Target, a rhodanese domain-containing protein from Alexandrium: MVAFQESVKWDDGFEGLFGKEGLVLLDVRNPGEVEEKPHDDSVNVPCKMGDDPSEVMKAAIDDGKIPSDVNAPIIVFCAVGGRSARAVEALRGLGYKQVMNGGGADGVKKAKAAQP

Starting binder, an 81-residue minibinder: MSLAEEYLEKLINAKSKEELDRIIKEFRKKLKEEGLTKGIDLYLDKIYVLLMAYINDPIMRRKKKEVKKELQIIIDKIFSQ

Predicted starting complex, target first:
Amino acid sequence: MVAFQESVKWDDGFEGLFGKEGLVLLDVRNPGEVEEKPHDDSVNVPCKMGDDPSEVMKAAIDDGKIPSDVNAPIIVFCAVGGRSARAVEALRGLGYKQVMNGGGADGVKKAKAAQP
Amino acid sequence: MSLAEEYLEKLINAKSKEELDRIIKEFRKKLKEEGLTKGIDLYLDKIYVLLMAYINDPIMRRKKKEVKKELQIIIDKIFSQ
């Protein structure tokens, strides 16, 4: 059952976004999680279970942390992919065209490192 | 009935994404009232992943006992920290 959680694919082919100009790696973990396990080259926009993910994403767009261009490529991740799934749904509802759930931070880090 | 037992039953019986979202929001609030705030977002993330899979996967739906056992393990970790 634990292996099931780690093997769940969130958005098939999210790795294809790594080649795109202007790619944003959006980390929706809490700041304490980022401090304990940093993820280089990412933007942290915490989105807790209990927050309204649409309101969180709107605020981050207004603050300039997330590009206002809805064609910007974005990979969203958290610890295991649940919070990021909610954030991806919210961004898609705001019109974002190239937003994908990368799942957990460790998997995204490994996928990034595997890029040529 | 303990808070852990109460939420185990509520969570395993959630039937939709909307219901699960509501129950997790309530659980997070209750955990905060109990002073259990450190590291809980990791465990709530794991609960969400497990139960969304359970709600949406016909194979998982036939495995309630196994899913409930895994859920119990995650909840126990929340209360043991």
């Amino acid at each position: 059952m634990v292996a099931f959680q780690e093997s769940v694919k969130w958005d098939d082919g999210f790795e294809g976004l790594f080649g795109k100009e202007g790619l944003v790696l959006l980390d929706v973990r809490n700041p304490g999680e980022v401090e304990e396990k940093p993820h280089d080259d990412s933007v942290n926009v915490p989105c807790k279970m209990g927050d309204d993910p649409s309101e969180v994403m709107k605020a981050a767009i207004d603050d300039g942390k997330i590009p206002s261009d809805v064609n910007a490529p974005i990979i969203v991740f958290c610890a295991v992919g649940g919070r990021s799934a909610r954030a991806v749904e919210a961004l898609r509802g705001l019109g974002y065209k190239q937003v994908m759930n990368g799942g957990g931070a460790d998997g995204v880090k490994k996928a990034k490192a595997a890029q040529p | 009935m303990s808070l852990a037992e109460e939420y185990l039953e509520k969570l395993i019986n959630a039937k939709s994404k909307e219901e699960l979202d509501r129950i997790i929001k309530e659980f997070r609030k209750k955990l905060k009232e109990e002073g259990l705030t450190k590291g809980i977002d990791l465990y709530l993330d794991k609960i969400y992943v497990l139960l969304m899979a359970y709600i949406n996967d016909p194979i998982m739906r036939r495995k309630k006992k196994e899913v409930k056992k895994e859920l119990q393990i995650i909840i126990d970790k929340i209360f043991s920290q």

The site includes the target's loop residues K48, M49, G50 and V80, the helical stretch carrying G82, R83, R86 and E89, and its N-terminal segment. The binder meets it mainly with helices 2 and 3. All structures and binding effects here come from computer prediction, with nothing measured. Each trial changes the parent, meaning the best binder so far.

## Trial 1: D45F + E70L

Binder D45, in helix 3, forms a salt bridge with target R83 and hydrogen bonds to the backbone of V80, G82 and R83. Binder E70, in helix 5, rests on target M1. The variant scores far below the parent, with no reliable docking. Phenylalanine can make none of aspartate's polar bonds, a plausible cause, though E70L may contribute.

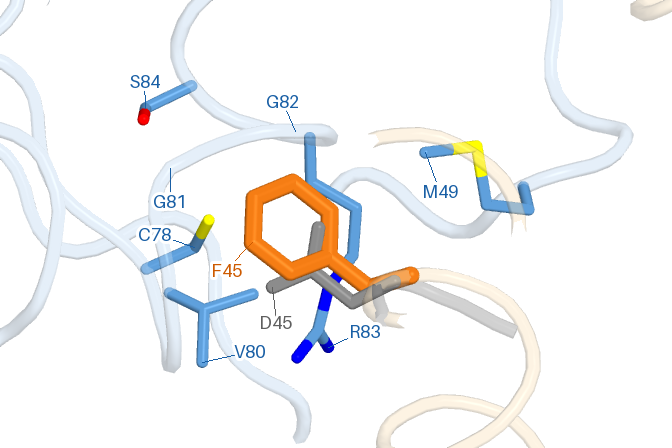
D45F overlaid on the parent's pose near target V80, G82 and R83, with the old side chain gray, the new one orange and target residues blue. In every panel, a dashed line is a polar contact in that particular model; the description keeps to bonds found in a majority of the models.

## Trial 2: D21N

Binder D21, in helix 2, makes a salt bridge with target R86. The variant is predicted to bind more tightly and becomes the parent. N21 hydrogen bonds to the same arginine, so a full negative charge seems unnecessary here. The contacts don't explain why the neutral amide does better.

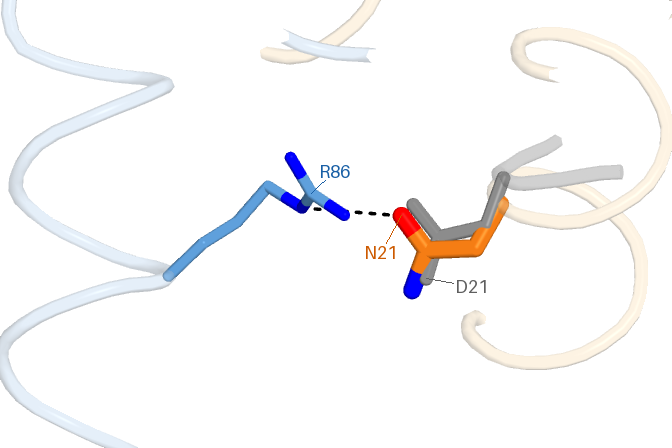
D21N beside target R86.

## Trial 3: Y48E

Binder Y48, in helix 3, lies against target V8, M49, G82 and R86. The predicted effect is strongly negative, and the binder has no dependable placement. Glutamate could in principle pair with R86, but it probably cannot replace a broad ring spanning this largely nonpolar patch.

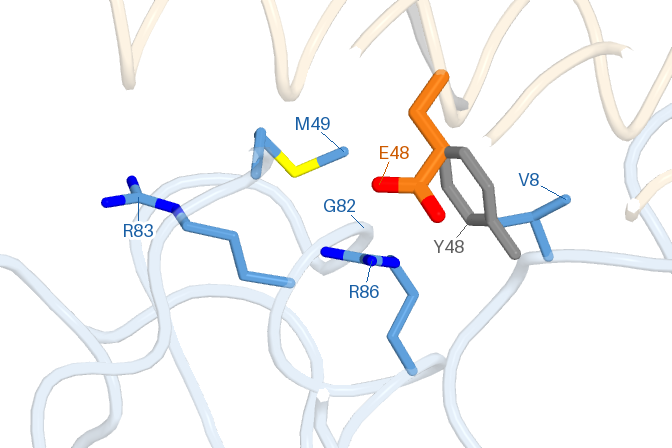
Y48E overlaid on the parent's pose among target V8, M49, G82, R83 and R86.

## Trial 4: R28Y + R61K

Binder R28, in helix 2, leans on target K48, while binder R61, in helix 4, has no lasting contact. The pair ranks level with the parent and is not kept. Y28 settles on target M49 and G50, apparently trading one modest contact for another, and K61 stays out of the interface.

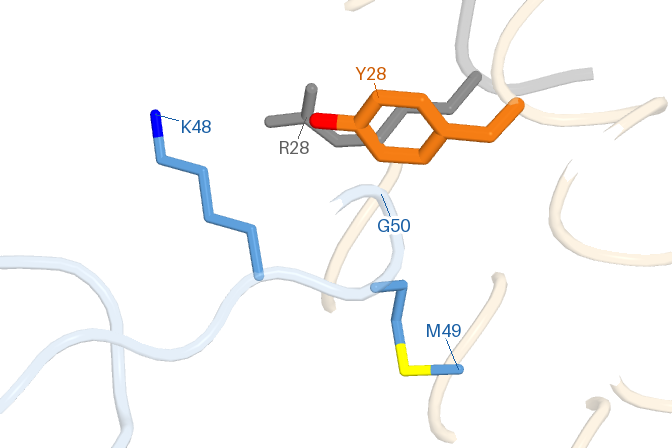
R28Y near target K48, M49 and G50.

## Trial 5: V49D + D57V

Binder V49, in helix 3, touches target V8, and binder D57 sits in a loop without a regular partner. This variant ranks much worse, and its docking is uncertain. Placing a charge against a hydrophobic valine is likely costly, but the loop change could also matter.

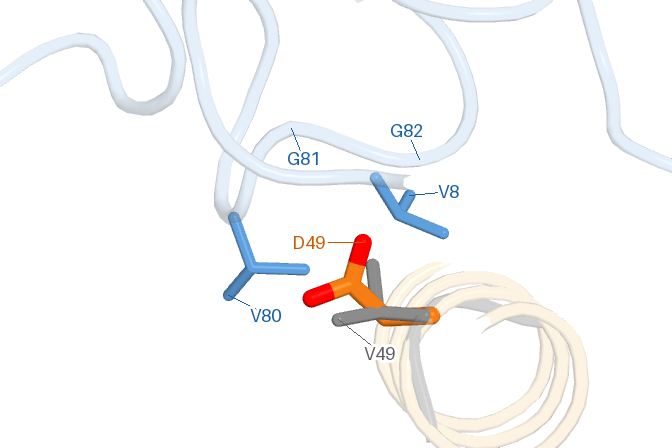
V49D overlaid on the parent's pose near target V8, V80, G81 and G82.

## Trial 6: R28E

This change reverses the charge of binder R28, which rests against target K48. Predicted binding is essentially unchanged, so the parent stays. E28 only grazes target K48 and G50, forming no salt bridge. Meanwhile binder K32 comes near the like-charged target K48, and binder D41 loses a hydrogen bond to the target's M49 backbone. Opposite charges seem to help little without the geometry to pair them.

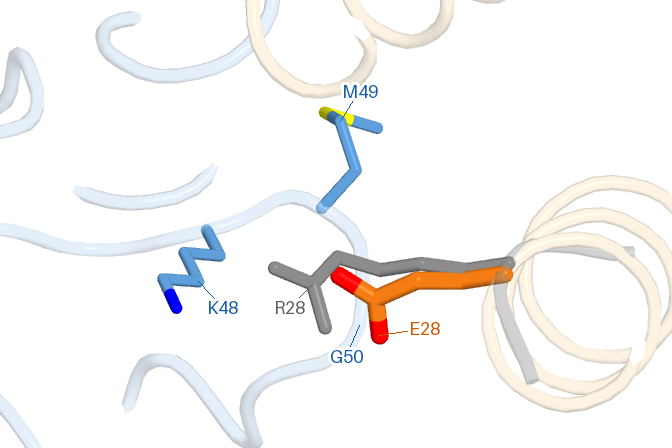
R28E near target K48, M49 and G50.

## Trial 7: R28Y + I59K

Tyrosine again replaces binder R28 next to target K48, now alongside a change at binder I59, a helix 4 residue with no consistent contact. The variant scores about even with the parent and is set aside. Y28 again lies on target M49 and G50, while K59 finds no partner. Position 28 appears tolerant of quite different chemistry.

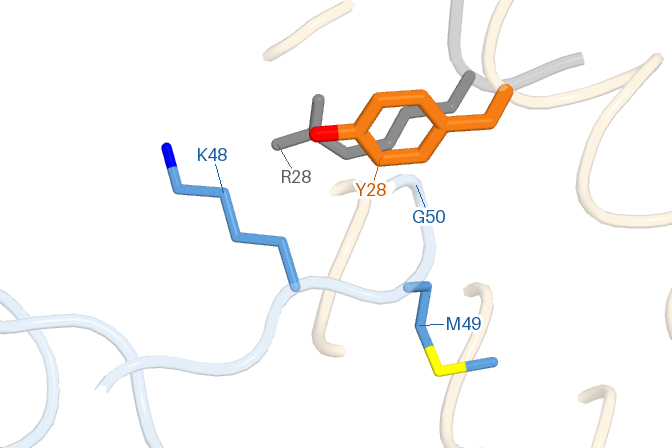
R28Y shown with target K48, M49 and G50.

## Trial 8: I24W

Binder I24, in helix 2, sits against target M49. With tryptophan, the design is predicted to bind far more weakly, and no convincing complex emerges. Both residues are hydrophobic, so shape is the likely issue: the large indole may not fit where isoleucine meets the methionine.

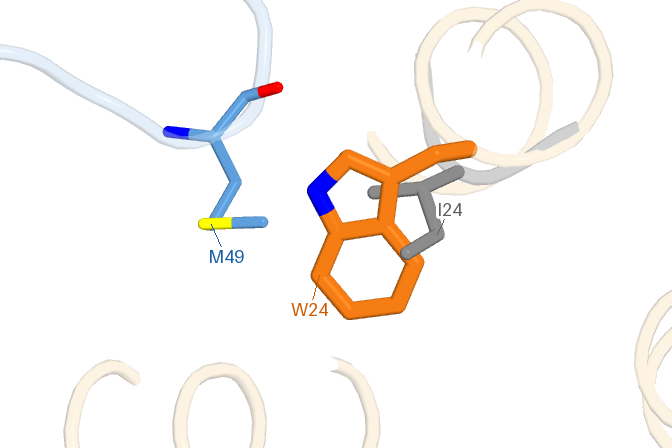
I24W overlaid on the parent's pose beside target M49.

## Trial 9: Y48Q

Glutamine replaces the binder tyrosine that covers target V8, M49, G82 and R86. The result falls far below the parent in score, without a trustworthy pose. Since a neutral side chain fares as poorly as glutamate, loss of the ring is a better explanation than charge.

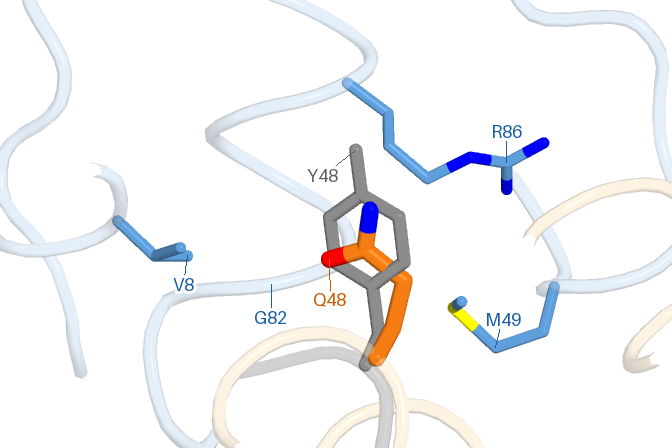
Y48Q overlaid on the parent's pose among target V8, M49, G82 and R86.

## Trial 10: I59L

Binder I59 has no persistent contact with the target. The predicted effect of leucine is neutral, and the parent is retained. L59 stays clear too, as might be expected of a conservative swap outside the interface.

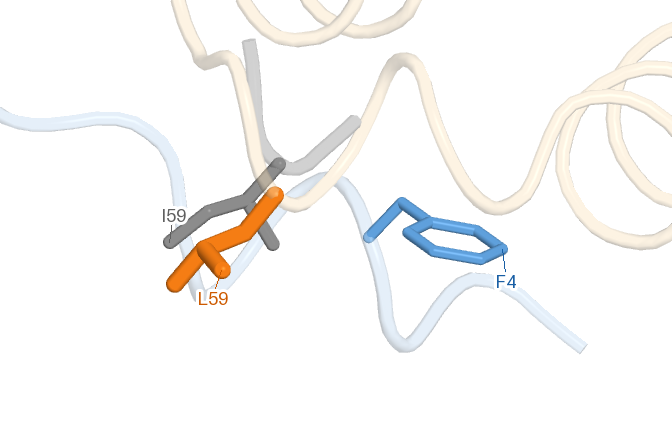
I59L with target F4.

## Trial 11: M52T + A53I

In helix 3, binder M52 contacts target V8 and makes a backbone hydrogen bond with S7, while binder A53 brushes target F4, S7 and V8. The variant ranks about the same and is not carried forward. T52 just reaches target W10, and I53 rests on target F4. Losses and gains may cancel, or this edge may simply contribute little.

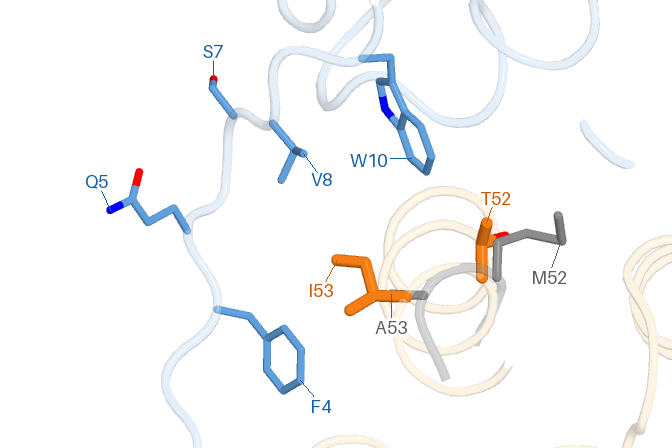
M52T + A53I near target F4, Q5, S7, V8 and W10.

## Trial 12: N21S

Binder N21 hydrogen bonds to target R86. Serine ranks far worse, leaving the binding mode unresolved. It can also form hydrogen bonds, but it is shorter than both asparagine and aspartate and may not reach the arginine.

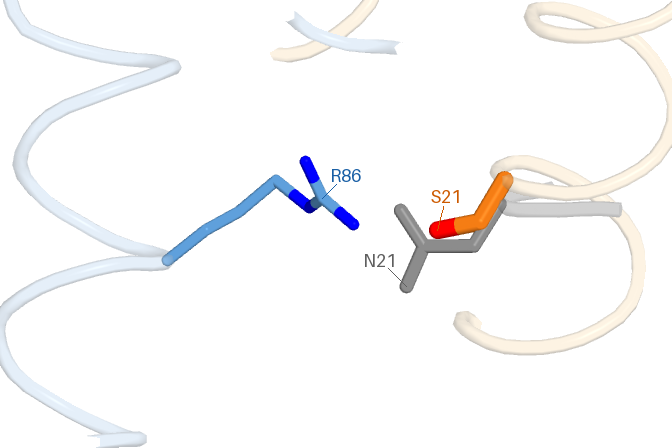
N21S beside target R86.

## Trial 13: R28E + Y48G

Binder R28 touches target K48, and binder Y48 spans target V8, M49, G82 and R86. Together the changes have a large negative predicted effect, with no credible docking. R28E alone was neutral, which points to Y48G. Glycine removes the whole side chain and may also destabilize helix 3.

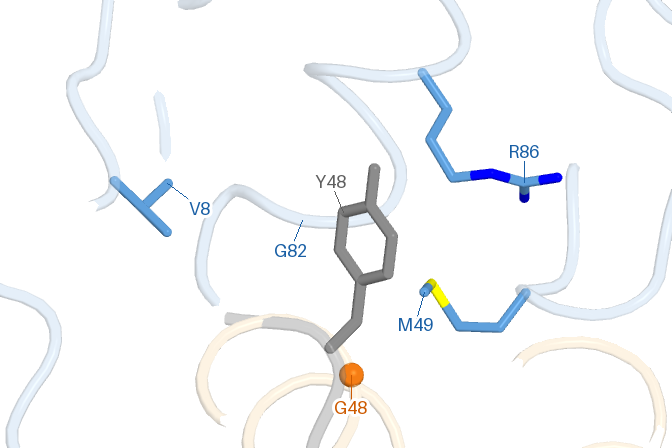
Y48G among target V8, M49, G82 and R86.

## Trial 14: L44M + D45Y

Binder L44, in helix 3, presses on target M49, and its neighbor D45 bonds to target R83 and the backbone of G82 and R83. Much weaker binding is predicted, and the pose is uncertain. Backbone NH groups at the start of a helix generally suit a small carboxylate, which tyrosine cannot mimic. That is a likely reason, although L44M is not tested separately.

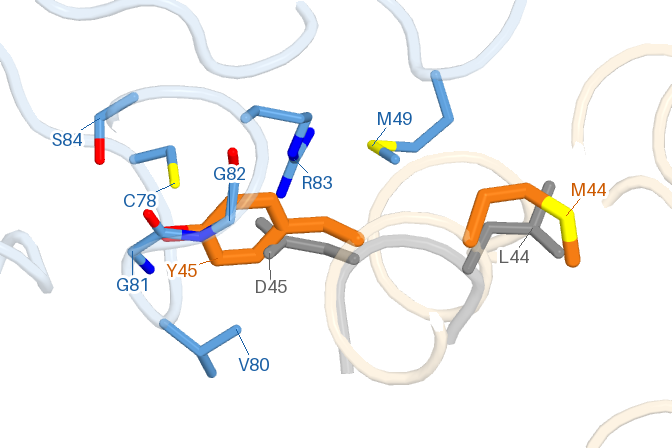
L44M + D45Y overlaid on the parent's pose near target M49, V80, G82 and R83.

## Trial 15: D41E + D45R

Binder D41, in helix 3, hydrogen bonds to target N30 and the M49 backbone and touches target K48. Binder D45 pairs with target R83 and the nearby backbone. The variant scores far lower and finds no reliable placement. Arginine would put a positive charge against R83, and the longer glutamate could misalign D41's bonds. Either or both may be responsible.

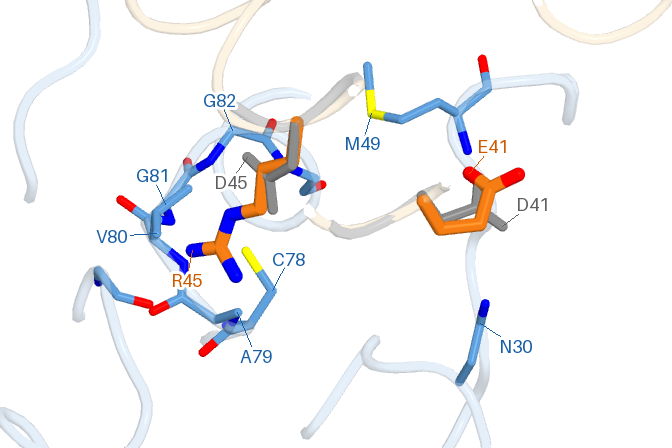
D41E + D45R overlaid on the parent's pose near target N30, M49, V80, G82 and R83.

## Trial 16: I24L + L42K

Binder I24 contacts target M49, while binder L42, in helix 3, skims target E33, A79, V80 and R83. The pair ranks well behind the parent, a large drop with no settled pose. Leucine's different branching may spoil the fit against M49, or lysine may be unwelcome near R83. This trial cannot separate the two.

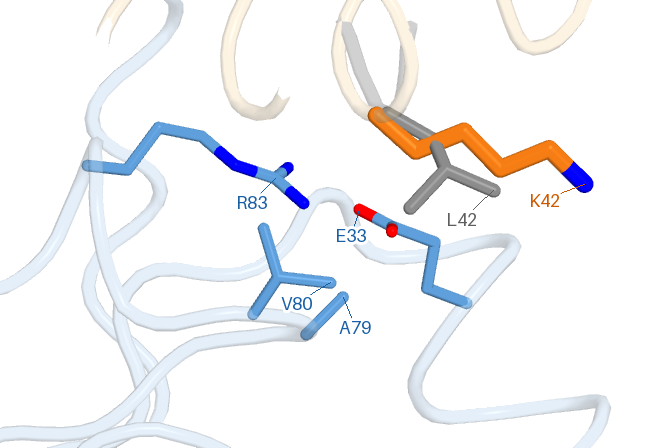
L42K overlaid on the parent's pose near target E33, A79, V80 and R83.

## Trial 17: K25L

Binder K25, in helix 2, makes only glancing contact with target G50. The variant is predicted to bind more weakly. L25 is just as marginal, while binder R28 shifts from target K48 to G50 and binder D41 gains contact with target M49. Leucine finds no new hydrophobic partner, but these small shifts don't clearly account for the decline.

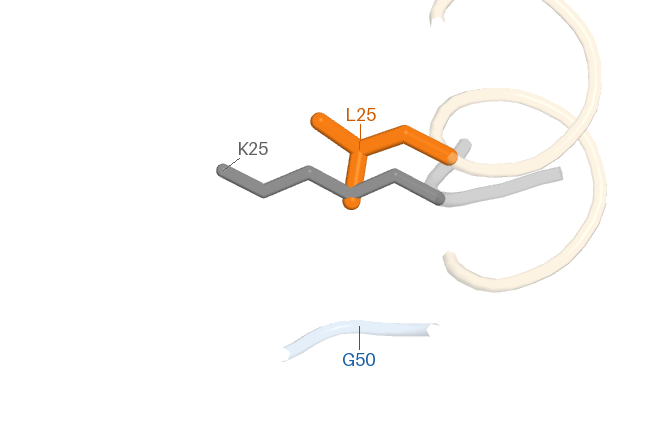
K25L beside target G50.

## Trial 18: Y48V

Valine takes the place of binder Y48 against target V8, M49, G82 and R86. The predicted effect is sharply negative, with no dependable complex. Hydrophobicity alone appears insufficient: like glutamate, glutamine and glycine, valine lacks the ring's reach and flat surface.

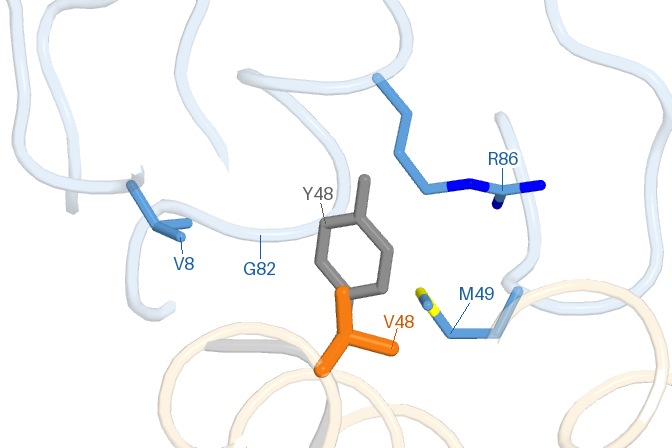
Y48V overlaid on the parent's pose among target V8, M49, G82 and R86.

## Trial 19: K32M + I75M

Neither binder K32, in helix 2, nor binder I75, in helix 5, has a steady contact with the target. The variant scores above the parent and replaces it. Neither methionine engages the target, though binder D41 now packs against target N30 as well as hydrogen bonding to it. An indirect effect on the binder's helices is possible, but neither change can be credited alone.

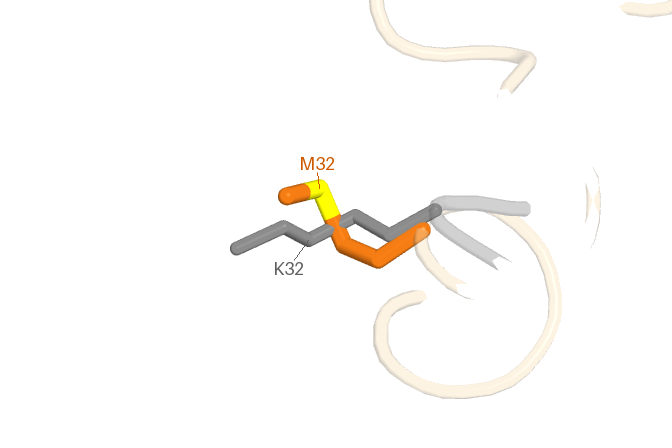
K32M, with no target residue close enough to be drawn.

## The resulting design

The best design carries D21N + K32M + I75M. It ranks far better than the starting binder, and its predicted interface is confident.

Final binder: MSLAEEYLEKLINAKSKEELNRIIKEFRKKLMEEGLTKGIDLYLDKIYVLLMAYINDPIMRRKKKEVKKELQIIMDKIFSQ

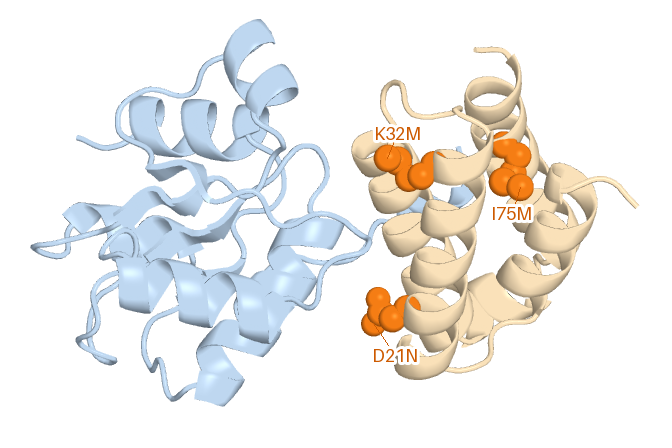
The final complex, with the target pale blue, the binder pale orange and side chains that differ from the start as orange spheres.

## What this target wants

The predictions favor a snug hydrophobic cluster around target M49, formed by binder I24, L44 and Y48. The evidence is strongest for the large aromatic ring at 48, where every replacement tried scores far lower. Position 24 favors isoleucine over tryptophan. Binder V49 extends the nonpolar contact to target V8 and W10.

Around that cluster, the predictions favor short polar side chains with the right reach. Binder D45 engages target R83 and the adjacent backbone, and binder D41 engages target N30 and the M49 backbone. Both look worth keeping, though they were only changed in pairs. Facing target R86, binder position 21 does best with asparagine, less well with aspartate and poorly with serine. Binder K17 adds a salt bridge to target E89, whose importance is untested.

Binder positions 28, 52, 53, 59 and 61 tolerate the changes tried without predicted gain, while the methionines at 32 and 75 are favored as a pair. The predictions argue against removing the ring at 48, adding bulk at 24, shortening 21 or placing leucine at 25. More tentatively, they disfavor a large or positive residue at 45 and a negative charge at 49.